# Designing a nanobody against a helix-turn-helix regulator

The target is a helix-turn-helix transcriptional regulator from Bacilli, or possibly one domain of it.

Target sequence: MRTWMKELRISKGLTQEKVAESAGIKRPYYAMIESGDRNPSVNVAKLIADKLDFNWTIFFDKECNEKTHSEEVI

Starting nanobody: EVQLLESGGGEVQPGGSLRLSCAASGFTLSDYPMSWYRQAPGKQREWVSVILRSGFTVYAESVKGRFTISRDNAKNTLYLQMSSLRAEDTAVYYCAKAQYDDDDNYRLYWGQGTLVTVKP

Modelled complex:
């Protein structure tokens, strides 16, 4: 579960549909990314990260995320 | 009853610094993602920064490196330390609490705002 991603999206006042639109994907696919069921492609990851103002590599770098607990979904 | 009270606004010269505070009551601040927003005259309200429940912080590109969001859980208070202030930072600044359930529904609670004016 990418709770951090949900919290960030909601804090910016954005719906899943708005973020999905900005990333060029359908809302159900965005919802699976946010729930942790799917990882985005690199291109989609960058577009989501640009909309939500975070570093896109967080989607793919689980080992680094384990060392930065304040940055992880916990 | 959820209440958010912003303070610390005022007039400041370009390049100056200011610290905003947001006193929260009716809930435990660290249990929710907390944000700062701002609204310049005649413009839409704009997200500035968030501190997540975990303590992770994110900033709008326009303020990154100049603003620092933080919280003091003992005082149930959110802060925004602003430095290197510019004319475009002039706005009413709002503290916001994001509340959500397990589905995609959410609600933002707002304070009354505190005015920051950057002038020569």
């Amino acid at each position: 579960m990418r709770t951090w991603m949900k919290e960030l999206r909601i804090s910016k006042g954005l719906t899943q549909e708005k973020v999905a639109e900005s990333a060029g994907i359908k809302r159900p696919y965005y919802a699976m990314i946010e729930s942790g069921d799917r990882n985005p492609s690199v291109n989609v990851a960058k577009l989501i990260a640009d909309k939500l103002d975070f570093n896109w590599t967080i989607f793919f770098d689980k080992e680094c995320n384990e060392k930065t607990h304040s940055e992880e979904v916990i | 009853e959820v209440q958010l009270l912003e303070s610390g606004g005022g007039e400041v010269q370009p390049g100056g610094s200011l610290r905003l505070s947001c006193a929260a009551s009716g809930f435990t601040l660290s249990d929710y993602p907390m944000s700062w927003y701002r609204q310049a005259p005649g413009k839409q309200r704009e997200w500035v920064s968030v501190i997540l429940r975990s303590g992770f912080t994110v900033y709008a590109e326009s303020v990154k490196g100049r603003f620092t969001i933080s919280r003091d859980n003992a005082k149930n208070t959110l802060y925004l330390q602003m430095s290197s202030l510019r004319a475009e930072d002039t706005a009413v600044y709002y503290c916001a609490k994001a509340q959500y359930d397990d589905d995609d529904n959410y609600r933002l609670y707002w304070g009354q705002g505190t005015l920051v004016t950057v002038k020569p």

Every structure here, and every judgement of whether binding rises, falls or holds, is computed rather than measured.

## 1. Y to R at position 100

Q: In the binder's CDR3 loop, Y100 rests against the target's K6 and I10. So if I introduce Y to R at position 100, does binding go down?

A: Yes, predicted binding drops, and the starting design remains the incumbent, our best so far. R100 loses the packing and sits near the target's positively charged K6, while binder D104 loses its salt bridge to target R9. Charge repulsion and the missing ring probably both contribute.

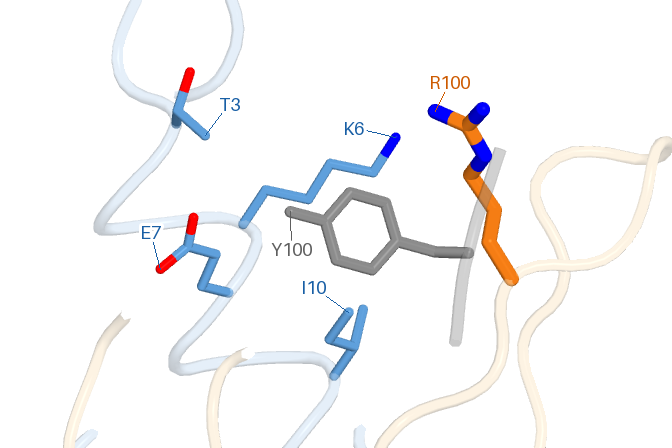
Y to R at position 100, with the old side chain gray, the new one orange, and target T3, K6, E7 and I10 blue. Each close-up shows one of several predicted models, with close polar atoms joined by dashes; the description keeps to bonds found in a majority of the models.

## 2. D to R at position 101

Q: Next along CDR3, D101 has no lasting contact with the target. Give me a call on D to R at position 101: keep, cut, or indifferent?

A: Indifferent; predicted binding is flat, and the incumbent stays. Arginine finds no partner either, which may be why reversing the charge matters so little.

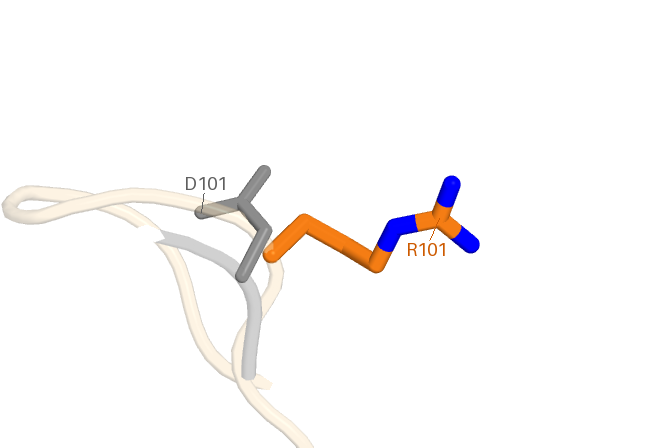
D to R at position 101, with no target residue near enough to draw.

## 3. Y to F at position 106

Q: CDR3's Y106 lies against target I10, G13 and L14 and hydrogen-bonds to the G13 backbone. Would Y to F at position 106 tighten or loosen the grip?

A: Tighten it, by prediction, and this variant becomes the incumbent. F106 gives up the hydrogen bond but keeps the packing and extends it to target T15. Binder Y37 meanwhile loses its contacts with target K12. Without its hydroxyl, the ring may settle better against this patch of helix and loop.

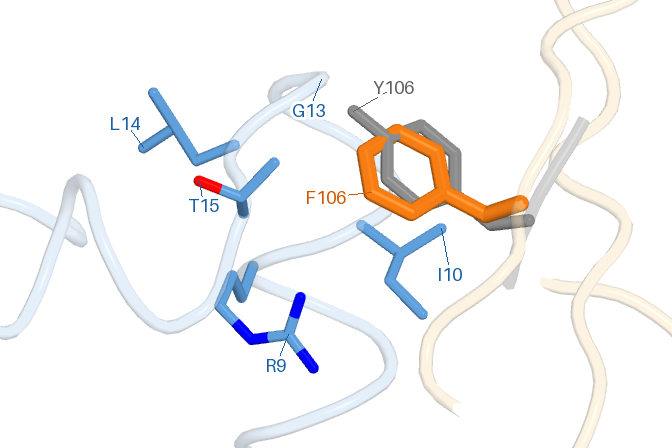
Y to F at position 106, beside target I10, G13, L14 and T15.

## 4. A to S at position 98

Q: A98, in CDR3, only grazes target I10 and S11. What verdict would you give A to S at position 98?

A: Neutral; computed binding is flat, so alanine stays. Serine brushes the same residues, and is presumably small enough to fit without its hydroxyl adding anything useful.

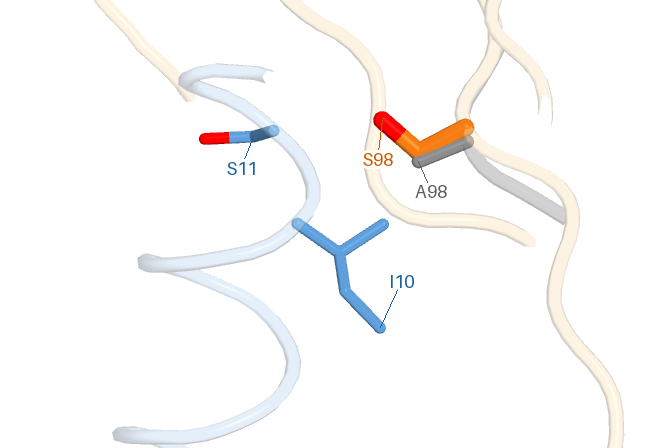
A to S at position 98, near target I10 and S11.

## 5. P to Y at position 33

Q: In CDR1, P33 sits against the target's E7. If I introduce P to Y at position 33, does binding go down?

A: Yes, predicted binding drops sharply, and we keep proline. The variant cannot be placed reliably on the target, so there are no new contacts to read. Tyrosine may be too bulky beside the target helix, or the loop may need proline's rigidity.

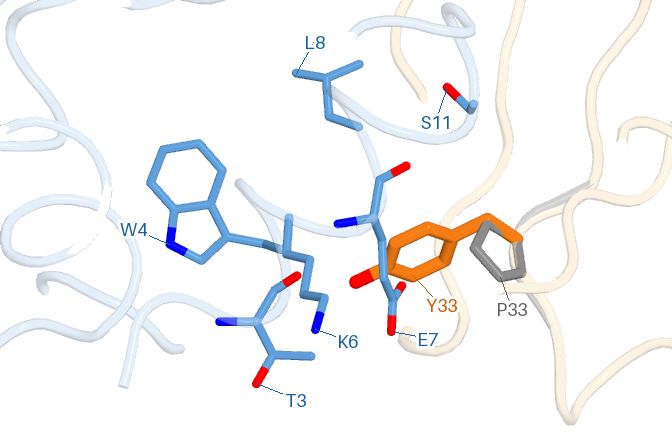
P to Y at position 33, laid onto the earlier design's pose near target W4, E7, L8 and S11.

## 6. R to Y at position 53

Q: CDR2's R53 engages target E7 through packing, a salt bridge and a hydrogen bond from its own backbone. Your call on R to Y at position 53: keep, cut, or indifferent?

A: Cut; modelled binding worsens. Y53 retains only the backbone bond, and binder Y100 loses a hydrogen bond to E7, although binder Y37 regains its contacts with target K12. The likely cost is removing a positive partner from an acidic side chain.

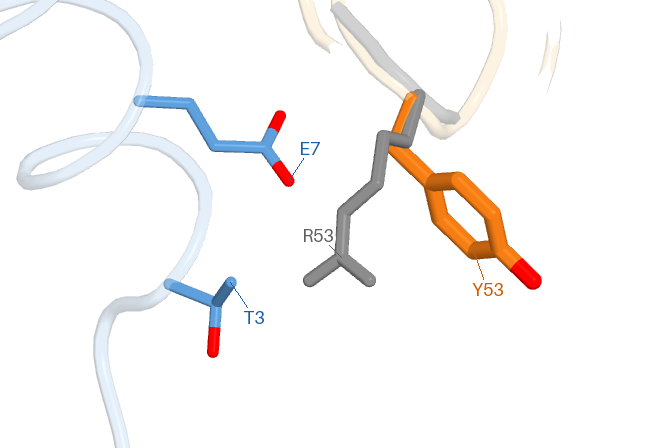
R to Y at position 53, with target T3 and E7.

## 7. S to K at position 35

Q: S35, in CDR1, makes only glancing contact with target S11. Would S to K at position 35 tighten or loosen the grip?

A: Loosen it, greatly, in the prediction, so serine stays. No trustworthy bound arrangement emerges. One plausible reading is that a long, charged side chain has neither room nor a partner here.

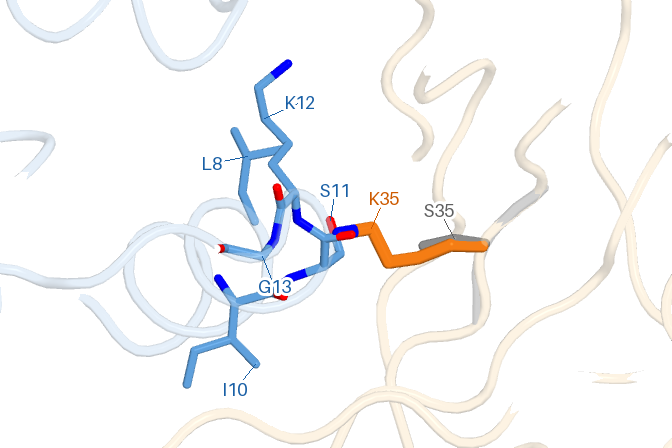
S to K at position 35, laid onto the earlier design's pose among target L8, I10, S11, K12 and G13.

## 8. F to L at position 106

Q: The incumbent's F106 covers target I10, G13, L14 and T15. What verdict would you give F to L at position 106?

A: Strongly unfavourable; predicted binding falls a long way, and phenylalanine stays. Leucine keeps the other contacts but misses T15. Binder Y100 lets go of target E7 and bonds to target R9, and binder D101 loses a backbone hydrogen bond to target K6. The flat ring may help position the rest of CDR3.

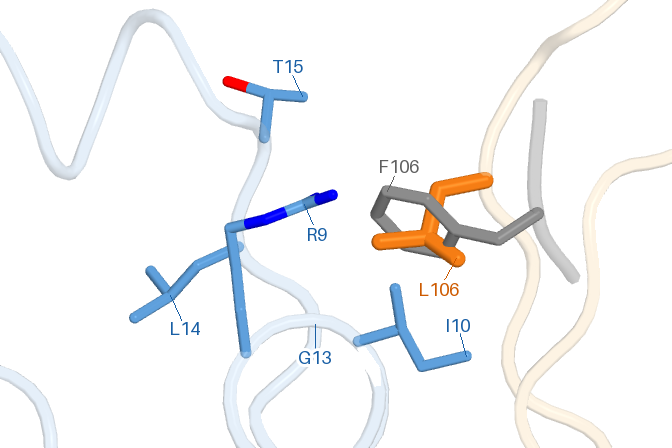
F to L at position 106, beside target R9, I10, G13, L14 and T15.

## 9. S to N at position 35

Q: Return to the binder's S35, just touching target S11. If I introduce S to N at position 35, does binding go down?

A: Yes, computed binding drops steeply, and the incumbent stands. There is no dependable model of this complex to explain why. Asparagine is neutral and only modestly larger than serine, so taken with lysine it suggests that space is tight, or that serine's hydroxyl matters to the binder's own structure.

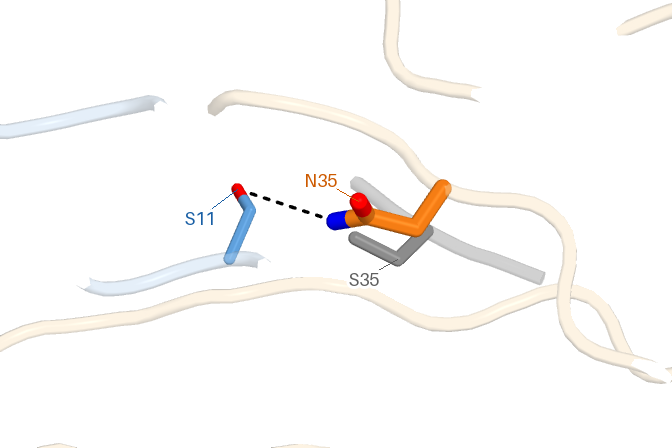
S to N at position 35, next to target S11.

## 10. D to T at position 102

Q: CDR3's D102 lightly brushes target K6. Give me a call on D to T at position 102: keep, cut, or indifferent?

A: Indifferent; predicted binding holds level, and the substitution is not carried forward. Threonine has no persistent target contact. Despite the opposite charges, the aspartate's brush with K6 apparently contributes little.

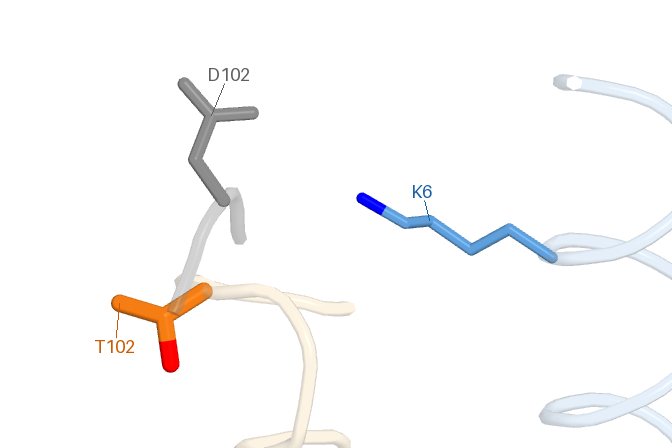
D to T at position 102, near target K6.

## 11. F to M at position 56

Q: F56, in CDR2, has no stable contact with the target. Would F to M at position 56 tighten or loosen the grip?

A: Tighten it, as modelled, and the new incumbent carries both M56 and F106. Methionine settles against target W4, which binder L52 also touches. Its flexible, nonpolar chain can probably reach the tryptophan where a rigid ring cannot.

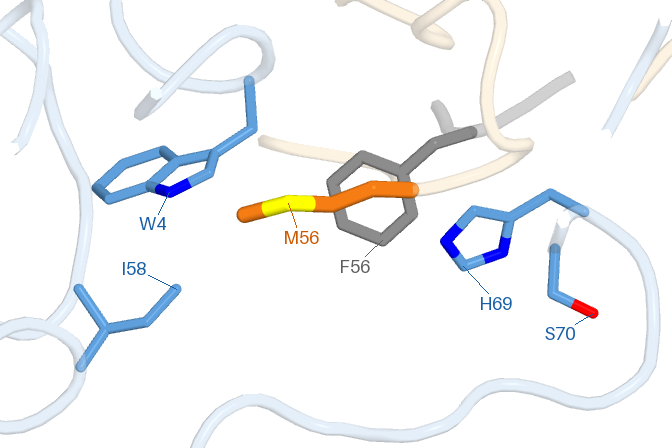
F to M at position 56, with target W4, I58, H69 and S70.

## 12. V to S at position 58

Q: CDR2's V58 leans on target L8 and D53. What verdict would you give V to S at position 58?

A: Neutral; expected binding is about the same, and valine stays. Serine trades the packing for a hydrogen bond to the backbone of target D53. Binder L52 gains contact with target L8 as binder W47 loses it, and binder F106 slips off target T15. The gains and losses seem to cancel.

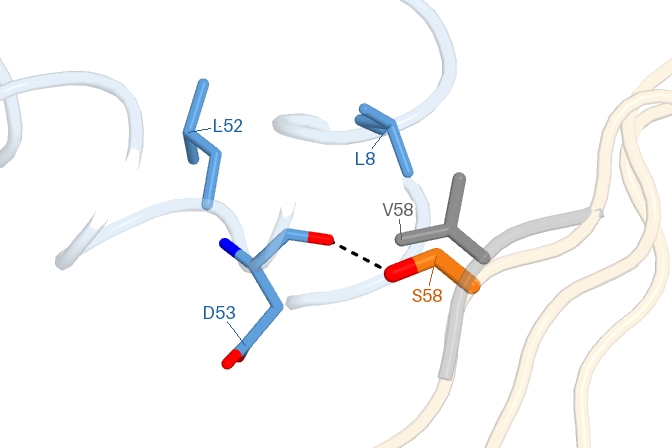
V to S at position 58, beside target L8, L52 and D53.

## 13. V to I at position 58

Q: Take the same valine, against target L8 and D53. If I introduce V to I at position 58, does binding go down?

A: No, it holds steady in the prediction, and the incumbent is unchanged. Isoleucine keeps the contact with L8 but not with D53. Alongside serine, this suggests a position that tolerates modest changes in size and polarity.

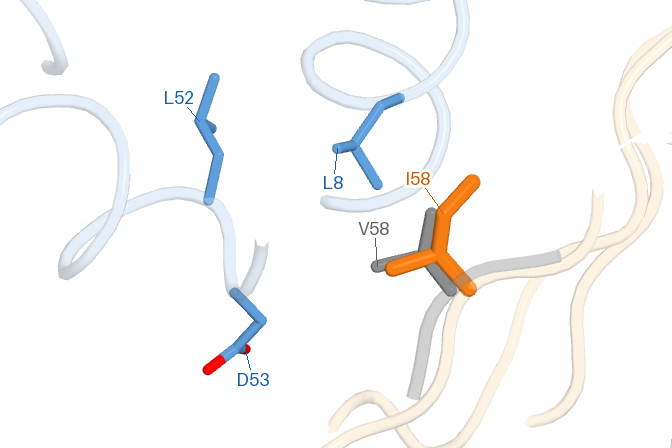
V to I at position 58, beside target L8, L52 and D53.

## 14. L to S at position 108

Q: L108, late in CDR3, skims target I10, S11 and G13. Your call on L to S at position 108: keep, cut, or indifferent?

A: Cut; predicted binding worsens. Serine makes no lasting contact, and binder D101 loses its backbone hydrogen bond to target K6. Leucine's nonpolar bulk may support the loop's shape more than its light contacts suggest.

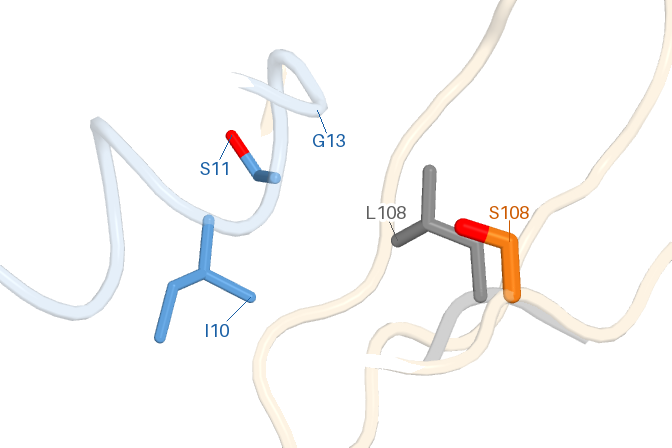
L to S at position 108, near target I10, S11 and G13.

## 15. F to L at position 106, alongside M56

Q: With M56 now in the binder, F106 still lies over target I10, G13, L14 and T15. Would F to L at position 106 tighten or loosen this incumbent's grip?

A: Loosen it, again by a large predicted margin, so F106 stays. Leucine once more misses T15. Binder A98 gains packing against target I10, but binder Y100 loses its hydrogen bond to target E7, and binder D104 releases target R9 and Q16. Both leucine variants disturb contacts elsewhere in CDR3, supporting the inference that the ring organises the loop.

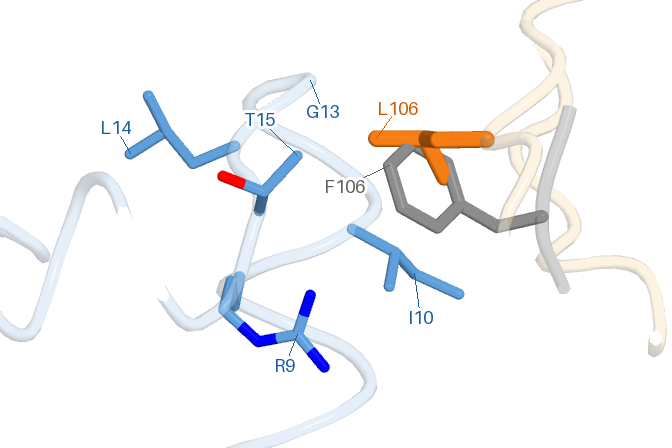
F to L at position 106, with target R9, I10, G13, L14 and T15.

## 16. A to M at position 98

Q: The binder's A98 is just within reach of target I10 and S11. What verdict would you give A to M at position 98?

A: Very unfavourable; computed binding goes far down, and alanine stays. The variant has no convincing placement on the target, so contacts cannot tell us why. Since serine is tolerated here, crowding by the larger methionine is a reasonable guess.

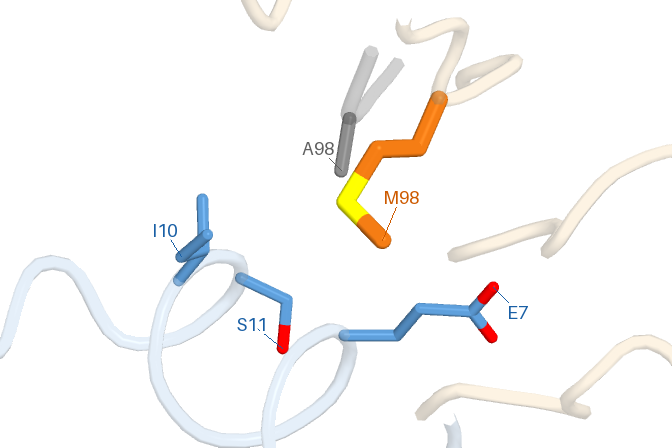
A to M at position 98, with target E7, I10 and S11.

## 17. S to Q at position 54

Q: S54, in CDR2, has no regular partner on the target. If I introduce S to Q at position 54, does binding go down?

A: No, modelled binding holds steady, and we stay with serine. The longer glutamine finds no partner either, so this position probably lies outside the working interface.

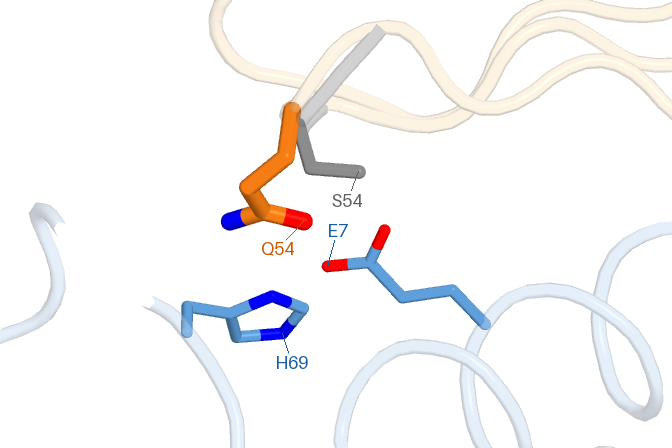
S to Q at position 54, with target E7 and H69.

## 18. Y to K at position 59

Q: CDR2's Y59 is in faint contact with target D53. Give me a call on Y to K at position 59: keep, cut, or indifferent?

A: Indifferent; predicted binding is flat, and the incumbent remains. Lysine also only grazes D53 and forms no salt bridge. Placing an opposite charge nearby does not appear to be enough.

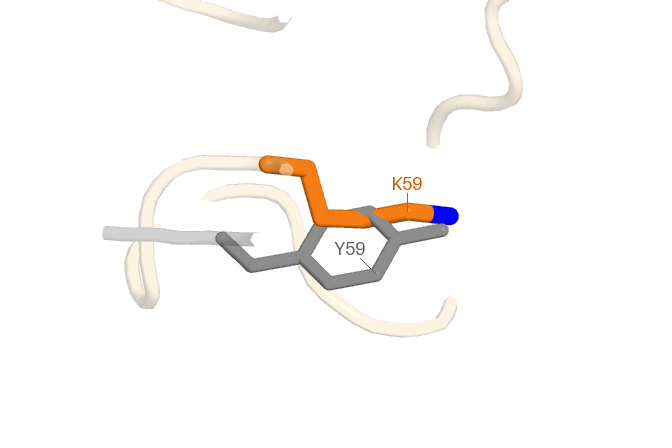
Y to K at position 59, with no target residue near enough to draw.

## What this target wants from a binder

The best design overall carries two substitutions, Y to F at position 106 and F to M at position 56. It is predicted to bind far better than the start, with moderate confidence in the modelled interface.

Final nanobody: EVQLLESGGGEVQPGGSLRLSCAASGFTLSDYPMSWYRQAPGKQREWVSVILRSGMTVYAESVKGRFTISRDNAKNTLYLQMSSLRAEDTAVYYCAKAQYDDDDNFRLYWGQGTLVTVKP

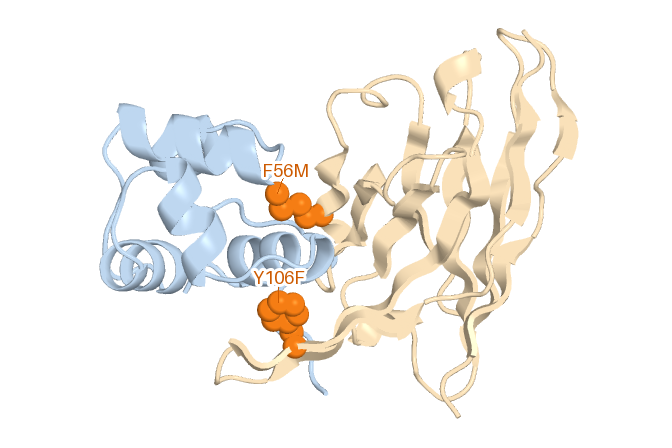
The whole final complex, with the target pale blue, the binder pale orange, and the side chains that differ from the start as orange spheres.

The predictions favour a binder that covers the target's helix from W4 to K12 and the loop that follows. In CDR3, they prefer phenylalanine at 106, over target I10, G13, L14 and T15, and tyrosine at 100, against target K6, E7 and I10. In CDR2, they prefer a positive arginine at 53 for target E7 and a flexible, nonpolar methionine at 56 for target W4.

Binder Y37, W47, V50 and L52 add hydrogen bonds or packing in the model, and binder D104 pairs with target R9, though it also lies near the like-charged target E34. None of these is substituted here, so their best side chains remain unknown. Binder positions 54, 58, 59, 101 and 102 accept the substitutions tried without predicted gain.

The predictions also favour keeping the binder's proline at 33, serine at 35, a small residue at 98 and leucine at 108. They warn against a positive charge at 100 beside target K6, against trading the ring at 106 for leucine, and against adding bulk at 33, 35 or 98, where there may be little room to grow.